Editing an antibody Fv against a cupin domain-containing protein

The target is a cupin domain-containing protein from Actinomycetes, or possibly one domain of it: MRTLALRGGARVAVVPAEWCDAFGVVIRGRVQLELRDSEPGPILGRGAGFWLRGTGVRALRNPGRRTAKVRVVTPGPARSPASRGTL

The starting design is an antibody Fv with a heavy chain (HC) and a light chain (LC): VH: QVQLQQSGPRLVRPSQTLSLTCAISGDTSTFGVAEWSWIRQSPSRGLEWLGRTLPIFPGGNKYAVSVESRITVNPDTSRNQFTLQLNSVTPEDTALYYCARDKTTRSGSYYFGYWGQGTLVTVSS VL: QSALTQPASVSGSPGQSITISCTGTSSNDISGKAVHWYQQHPDKAPKVLLYEDSKRASGVSSRFSGSKSGNTASLTISGLQAEDQADYHCQSLDSSNNAVFGGGTKLTVL

Co-folded model of the target and the binder:
């Protein structure tokens, strides 16, 4: 379980390999999803949970000035990704 | 990119529940991370946004104050559908009902980029 | 009483330019907010023309342009054509970020 911090105005690219098995929860502030072709997506507030696998989300953006935080939960990063047979 | 197809009854009696379904086809890969709205249109009130759902965050549903005590919007991710339920209808709820896909802008505003074909619902005895 | 004020009707002749206004009310000031515009032909769903005051949606002719000054947004249609005869709606957000619409404007091409 890790926490991703986004400073005001920050944009963090969604790398598929890092997020294929990850679940995110906004725990502070707001995060805006950025979809394919730089299309702005929904703004998610505290308590919003999300899976990014297969959704077409390309980035997370903090639209505000205060740091936003996302808790990232992965199911055992020590396991071989290839042995899961997905992604 | 997406198409929205509406279904549901066109005549509802006063005090009953109006129920409509909107089915999404085409590029459905973003159904879960998009916002989906219901909007109605009548001669006396014009276009009126009723509410929306964000399927990835069901607790984040939002409803217009005028109907918030009577409305429910539910997504069904397995069927790429979402529904409107409006309880305790009166003749004032007679309108042309549309489903729509919201598009959020970089400024945080939103507009309705894709619309269903519309369903005229009459509330009458 | 619509949340945003539009003229009920506007008319023009082919080839002319016309402008449709959308003004915030005391309860729905739009001076700091984005305004979006829709075209609606009879028996059809609305179709977005402009978003963010002046940006054209995909496939929308450059004859449609938009601006906003203070609490009033404007849609301008240049080179008016018969197929422009339709209803036009403006839309913004209220203070709770709920979508609100103008009362609509019927454009007649003479």
């Amino acid at each position: 379980m890790r926490t991703l911090a986004l400073r005001g105005g920050a944009r963090v690219a969604v790398v598929p390999a890092e997020w294929c098995d990850a679940f995110g929860v906004v725990i502070r502030g707001r995060v805006q999803l950025e979809l394919r072709d730089s299309e702005p997506g929904p703004i998610l507030g505290r308590g919003a949970g999300f899976w990014l696998r297969g959704t077409g989300v390309r980035a997370l953006r903090n639209p505000g000035r205060r740091t936003a935080k996302v808790r990232v939960v992965t199911p055992g990063p020590a396991r071989s990704p290839a042995s899961r047979g997905t992604l | 990119q997406v198409q929205l197809q509406q279904s549901g009854p066109r005549l509802v009696r006063p005090s009953q529940t109006l129920s409509l379904t909107c089915a999404i086809s085409g590029d459905t890969s973003t159904f879960g991370v998009a916002e989906w709205s219901w909007i109605r249109q009548s001669p006396s009130r014009g276009l009126e946004w009723l509410g929306r759902t964000l399927p990835i965050f069901p607790g984040g549903n939002k409803y217009a104050v005028s109907v918030e005590s009577r409305i429910t919007v539910n997504p069904d991710t397995s069927r790429n559908q979402f529904t409107l339920q409006l309880n305790s209808v009166t003749p004032e709820d007679t309108a042309l009902y549309y489903c729509a896909r919201d598009k959020t802008t970089r400024s945080g505003s939103y507009y309705f980029g894709y619309w269903g074909q519309g369903t005229l619902v009459t509330v009458s005895s | 009483q619509s949340a945003l004020t539009q003229p009920a009707s506007v008319s023009g002749s082919p080839g002319q330019s016309i402008t449709i206004s959308c003004t915030g009310t005391s309860s729905n000031d739009i001076s700091g907010k984005a305004v979006h515009w829709y075209q609606q032909h009879p028996d059809k769903a609305p179709k977005v023309l402009l978003y963010e005051d002046s940006k054209r949606a995909s496939g929308v002719s450059s004859r449609f342009s938009g601006s906003k000054s203070g609490n009033t947004a404007s849609l301008t249609i240049s080179g008016l054509q018969a197929e422009d005869q339709a209803d036009y709606h403006c839309q913004s957000l209220d203070s709770s970020n709920n979508a609100v619409f103008g009362g609509g404007t019927k454009l007649t091409v003479l």

Binder residues carry the prefix HC or LC, and unprefixed residues belong to the target. Numbering runs sequentially along each chain and follows no antibody scheme. Every structure is predicted, and every effect comes from comparing computed interfaces, with nothing measured.

The starting design meets the target through its three HC loops. In CDR-H1, HC D27 forms a salt bridge with R36, HC S29 hydrogen bonds to the same arginine, HC V33 rests against L33, T55 and V57, and HC E35 lies on P42. In CDR-H2, HC L54 also meets P42, HC I56 contacts F50, and HC F57 covers G47 and A48. In CDR-H3, HC R101 and HC K103 pair with E39, HC T104 sits on G41, and HC T105 makes a backbone hydrogen bond with Q32. HC R106 pairs with E34, bonds to the S38 backbone and lies on P40, close to the like charge of R61. Each design below is compared with the parent sequence, meaning the best one so far.

1. HC S29->G is predicted to be tolerated, with no real gain. Removing the hydroxyl costs the hydrogen bond to R36, and the glycine only grazes G54 and T55. The salt bridge from HC R101 to E39 also disappears, which suggests that neither link is essential. The parent sequence stays as it is.

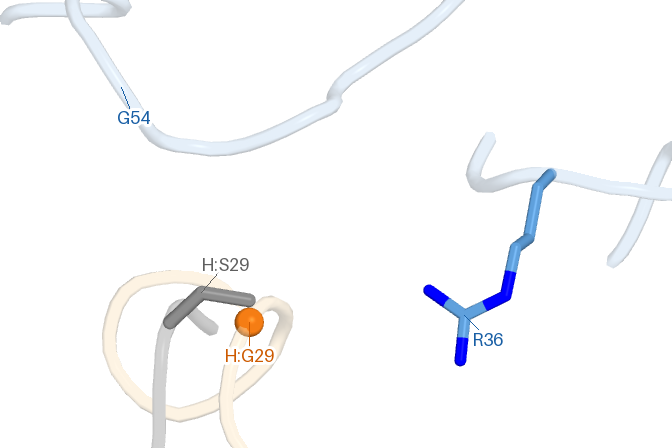
HC S29->G beside R36 and G54, with the old side chain in gray, the new one in orange and target residues in blue. Dashes in these pictures mark polar contacts in a single prediction; only those that persist from model to model count as bonds in the text.

2. HC F57->L scores about level with the parent sequence and is not kept. The phenylalanine lies against G47 and A48, whereas the leucine cannot be placed reliably, so the contacts offer no explanation for the tie.

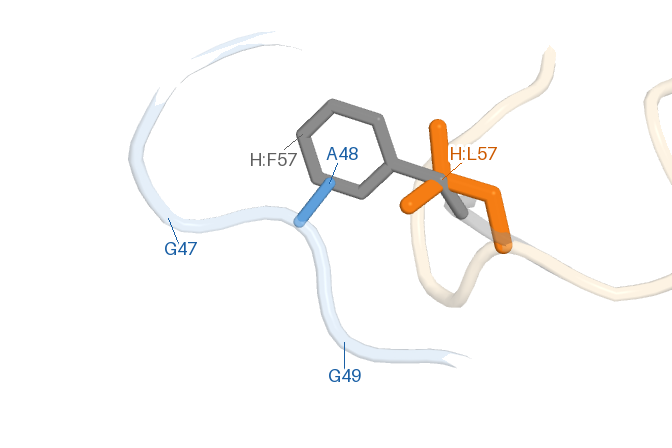
HC F57->L near G47, A48 and G49.

3. HC F57->S is predicted to strengthen binding and is carried forward. The serine trades the ring's contact with G47 and A48 for a hydrogen bond to the G49 backbone. HC I56 now touches W51 and bonds to it backbone to backbone, while HC P58 reaches F23. A small polar residue probably lets CDR-H2 settle along this strand, outweighing the lost contacts of HC V33 with L33 and HC R101 with E39.

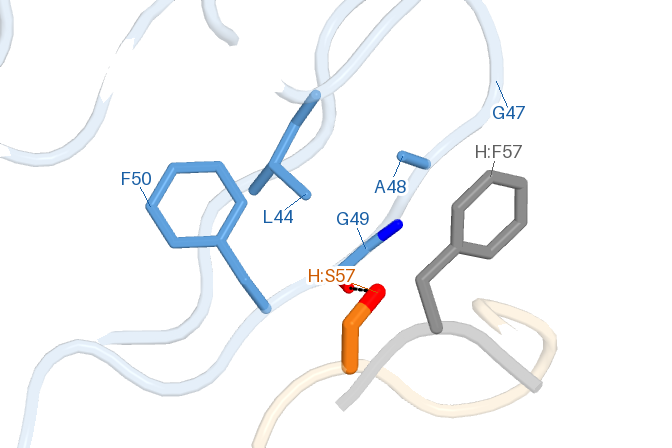
HC F57->S with L44, G47, A48, G49 and F50.

4. Together, HC T104->I and LC N97->D leave predicted binding essentially unchanged. The isoleucine keeps the threonine's contact with G41 but exchanges I43 for P42. In CDR-L3, the aspartate forms a salt bridge with R30 where the asparagine has no stable partner, and elsewhere HC I56 gains L33. Added contacts do not always bring a net benefit, and neither edit is kept.

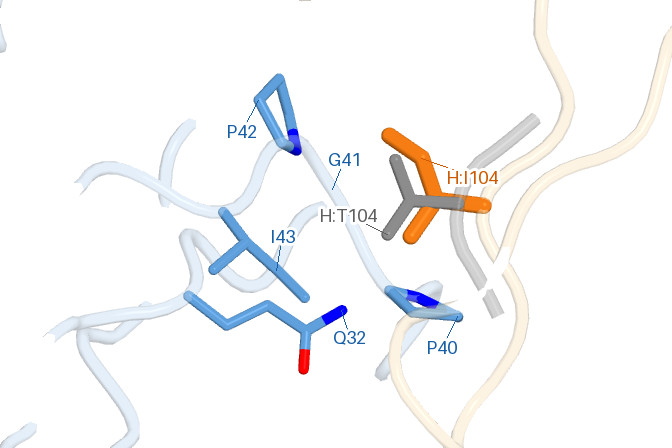
HC T104->I with Q32 and the stretch from P40 to I43.

5. HC E35->Y is predicted to be advantageous and joins the parent sequence. Both residues lie on P42, but the tyrosine also hydrogen bonds to the I43 backbone. Aromatic rings stack well on proline, so tyrosine plausibly suits this uncharged surface better than a carboxylate does. The gain comes even though HC I56 no longer packs against W51.

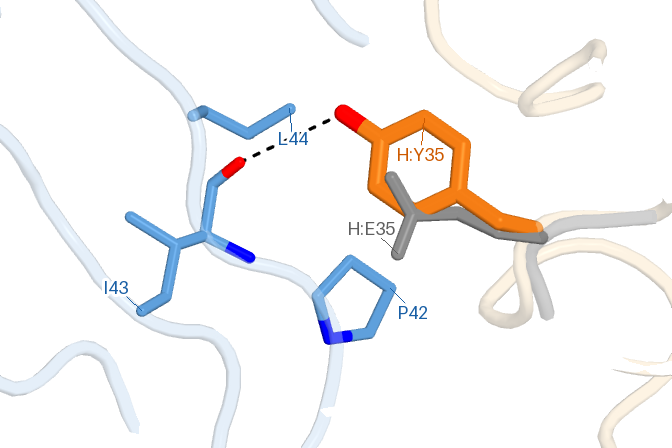
HC E35->Y beside P42, I43 and L44.

6. HC V33->Y scores far below the parent sequence and is dropped. In the parent sequence the valine nestles against L35 and T55, while the tyrosine has no dependable modelled position. The ring may be too large for the space, although there is no reliable structure to confirm it.

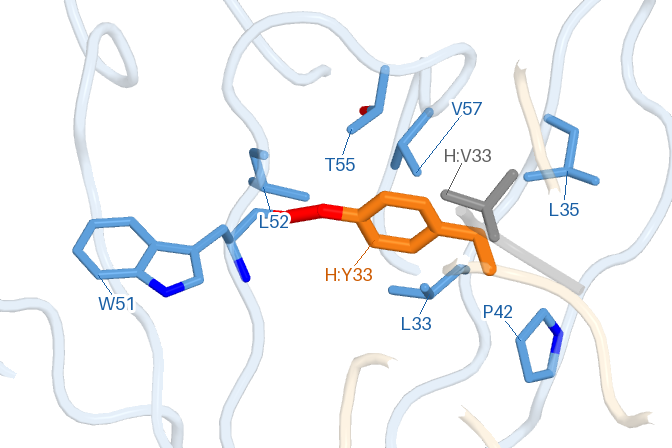
HC V33->Y among target residues including L33, L35, T55 and V57.

7. Combining HC Y35->I with HC S57->K is predicted to be severely damaging, and both edits are discarded. They remove the hydroxyls that bond to the backbones of I43 and G49, along with the ring on P42. Neither new side chain is placed with confidence, and the loss cannot be assigned to either edit alone.

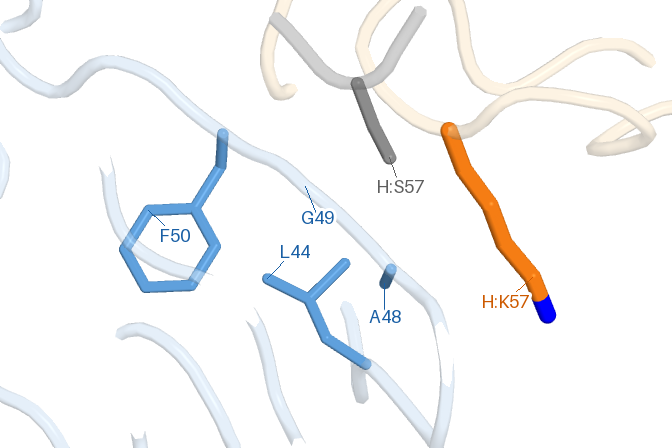
HC S57->K near L44, A48, G49 and F50.

8. HC V33->A with HC I56->L is predicted to strengthen binding greatly, and both edits are kept. Where the valine rests on L35 and T55, the alanine only brushes these two, P42 and V57. The leucine retains the isoleucine's backbone bond with W51 and adds packing against L33, F50 and T55. Leucine branches one carbon farther from the backbone, which may fit this largely hydrophobic patch better. The alanine may make room for it, but this design does not separate their effects.

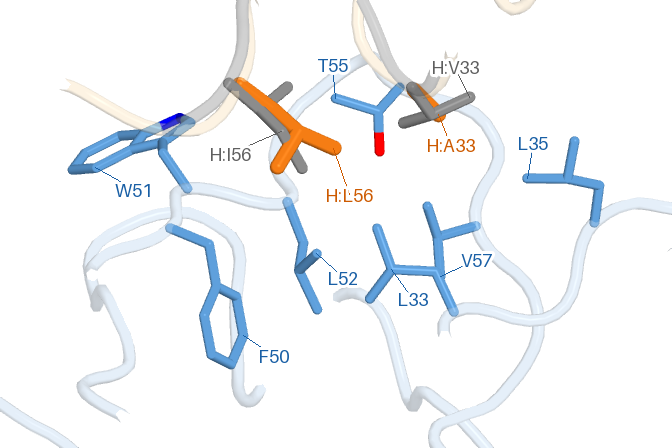
HC I56->L and HC V33->A with L33, L35, F50, W51 and T55.

9. With HC A33->R, the design falls far below the parent sequence, so the alanine stays. Its light contacts with L35, P42, T55 and V57 give way to an arginine whose placement is uncertain. Tyrosine and arginine differ in chemistry yet both fare badly here, pointing to size as the likely problem.

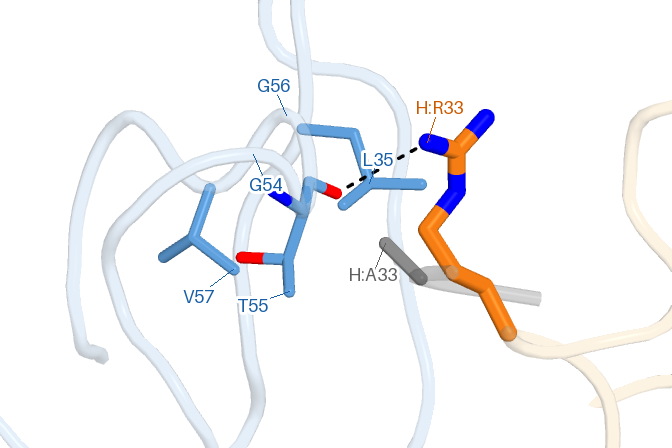
HC A33->R near L35 and the loop from G54 to V57.

10. HC L54->M is predicted to weaken binding sharply and is rejected. The methionine keeps the leucine's contact with P42 and extends to L44, but HC L56 loses both L33 and F50. The longer side chain seems to gain its extra contact at the expense of more valuable packing nearby.

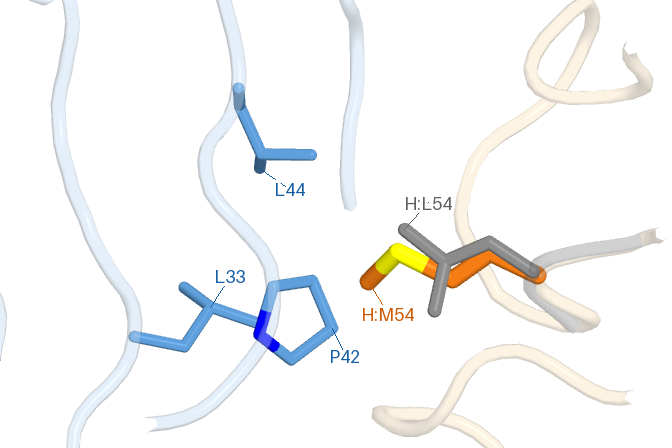
HC L54->M with L33, P42 and L44.

11. HC T104->W scores above the parent sequence and is adopted. The threonine touches G41 and I43, whereas the tryptophan spans P40, G41, P42 and I43. Glycine leaves the backbone exposed between the two prolines, offering a surface that probably suits a broad, flat ring. That would also fit the lack of gain with isoleucine in design 4.

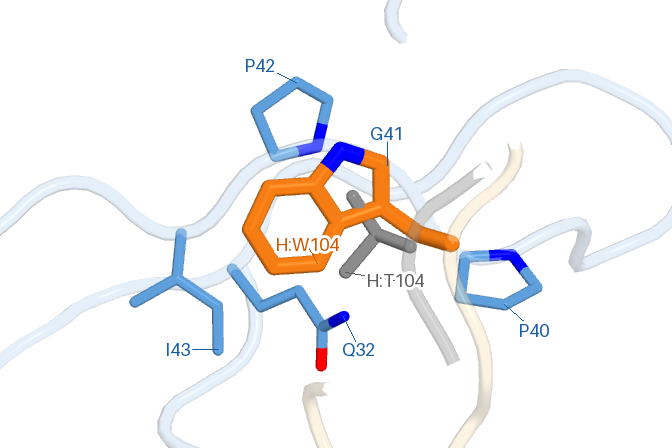
HC T104->W with Q32, P40, G41, P42 and I43.

12. The pair HC T30->S and HC L56->I is predicted to be highly damaging and is not retained. In CDR-H1, the threonine's packing against L35 fades to glancing contact with L35 and T55. The isoleucine holds on to F50, T55 and the W51 backbone but misses L33. Both edits thin the contact with target leucines, so either could contribute.

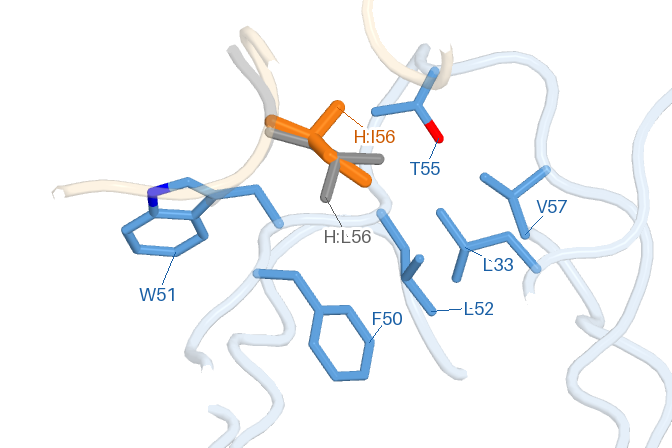
HC L56->I among L33, F50, W51, L52, T55 and V57.

13. HC W104->T together with HC R106->Y is predicted to weaken binding, and the parent sequence stands. The threonine gives up the tryptophan's contacts with P40 and P42, and HC T30 loses L35. The tyrosine preserves the arginine's contacts with S38 and P40 while removing a positive charge near R61. Given design 11, losing the tryptophan is the likelier cause.

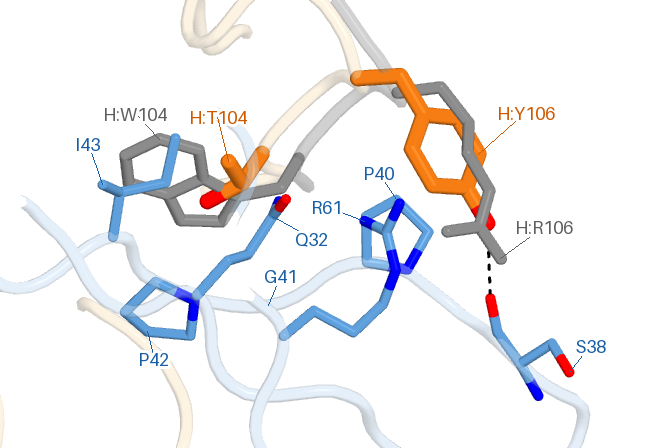
HC W104->T and HC R106->Y with S38, P40 to I43, and R61.

14. HC L56->W scores far below the parent sequence and is set aside. The tryptophan touches W51 but lacks the leucine's backbone bond to it and its packing on L33, F50 and T55. Other contacts shift too: HC L54 moves from P42 to L44, HC P58 leaves W51, HC A33 settles on T55, and HC Y35 regains an I43 backbone bond that the parent sequence now lacks. The ring appears too bulky to fit without rearranging the interface.

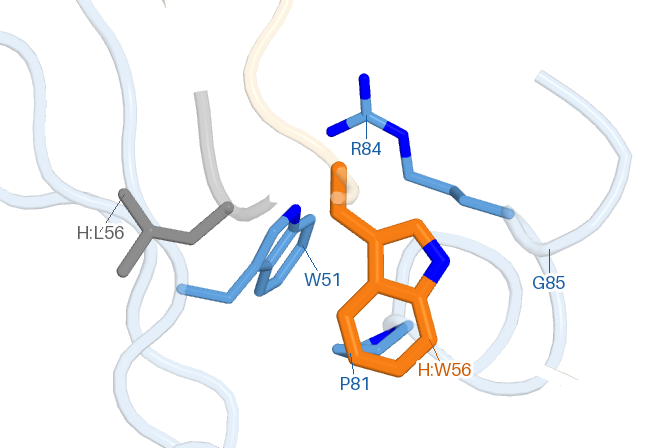
HC L56->W with W51, P81, R84 and G85, the old binder overlaid on the new pose.

15. HC P58->I is predicted to be tolerated but brings no clear advantage, so the proline remains. The isoleucine keeps the contacts with F23 and W51, touches G49 and forms a backbone hydrogen bond with it. Unlike proline, it has a backbone NH to donate, but the added flexibility may offset that benefit.

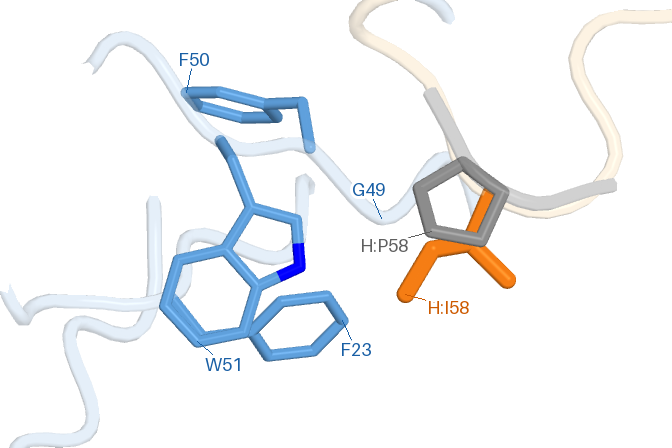
HC P58->I beside F23, G49, F50 and W51.

16. HC R106->K makes little difference to predicted binding and is not carried forward. The lysine loses the hydrogen bond to the S38 backbone and only skims P40, but it also avoids the close approach to R61. These effects may cancel, or the position may simply contribute little.

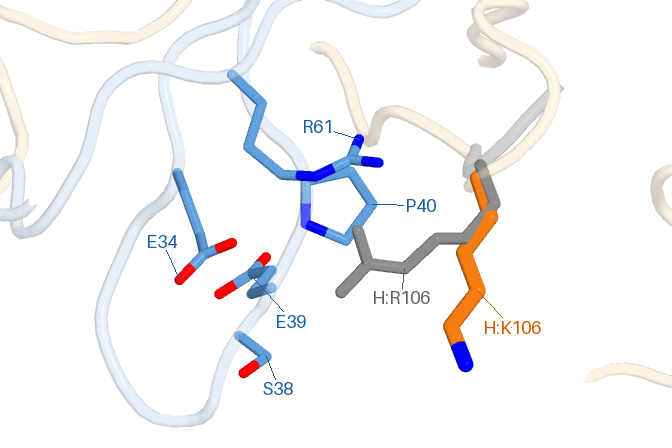
HC R106->K with E34, S38, E39, P40 and R61.

17. HC L54->E plus HC L56->V is predicted to weaken binding severely, and neither is kept. The glutamate leaves P42 and finds no lasting partner, while the valine retains the leucine's contacts. HC P58 gains G49, but the links from HC D27 to R36, HC T30 to L35 and HC S57 to G49 all break. A charge is probably unwelcome beside P42, though the valine may also share the blame.

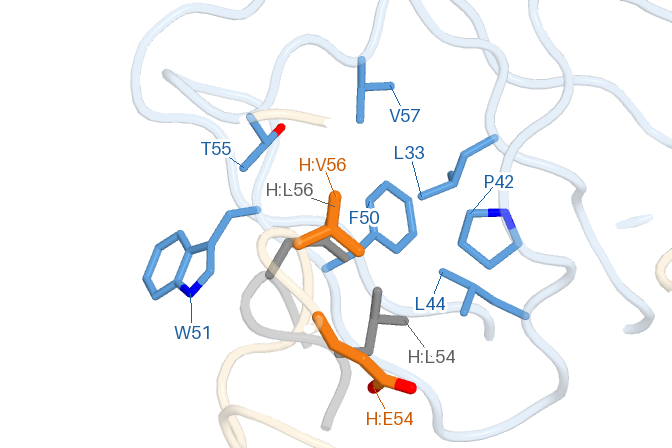
HC L56->V and HC L54->E with L33, P42, L44, F50, W51 and T55.

18. On its own, HC L56->V scores far below the parent sequence, and the leucine stays. The valine keeps the backbone bond with W51 and packs against W51 and T55, but here it falls short of L33 and F50. The backbone bond apparently cannot make up for a shorter side chain. This also means that the loss in design 17 cannot be pinned on the glutamate.

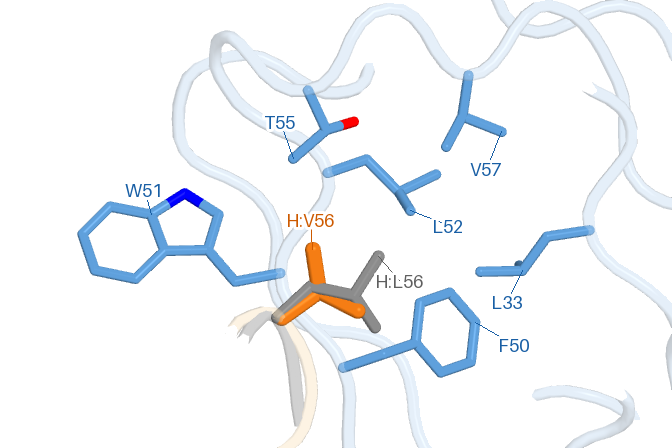
HC L56->V among L33, F50, W51, L52, T55 and V57.

The best sequence overall is that of design 11: VH: QVQLQQSGPRLVRPSQTLSLTCAISGDTSTFGAAYWSWIRQSPSRGLEWLGRTLPLSPGGNKYAVSVESRITVNPDTSRNQFTLQLNSVTPEDTALYYCARDKWTRSGSYYFGYWGQGTLVTVSS VL: QSALTQPASVSGSPGQSITISCTGTSSNDISGKAVHWYQQHPDKAPKVLLYEDSKRASGVSSRFSGSKSGNTASLTISGLQAEDQADYHCQSLDSSNNAVFGGGTKLTVL

It carries HC V33->A, HC E35->Y, HC I56->L, HC F57->S and HC T104->W. It scores far above the starting design, and its interface is predicted with confidence.

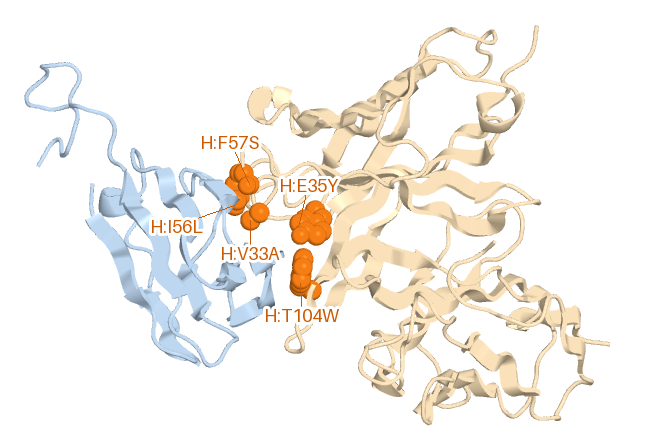
The whole final complex, with the target in pale blue, the binder in pale orange and the side chains that differ from the start as orange spheres.

Against this target, the predictions favor a close fit on two largely nonpolar surfaces. On the first, around L33 and F50, they favor leucine at HC 56, whose backbone bonds to W51. Beside it they prefer a small hydrogen-bonding serine at HC 57 for the G49 backbone, and accept proline or isoleucine at HC 58 against F23 and W51. On the second, from P40 to I43, they favor tryptophan at HC 104, tyrosine at HC 35 and leucine at HC 54. The tyrosine's contact with P42 persists in the final model, while its hydrogen bond does not.

Around these surfaces, HC T30 rests on L35, and HC D27 and HC K103 form salt bridges with R36 and E39, although no edit tests those two charges directly. HC 29 and HC 106 appear more forgiving. The predictions argue for keeping HC 33 small, for avoiding methionine and possibly a charge at HC 54, and against replacing the leucine at HC 56 with a beta-branched or much larger side chain.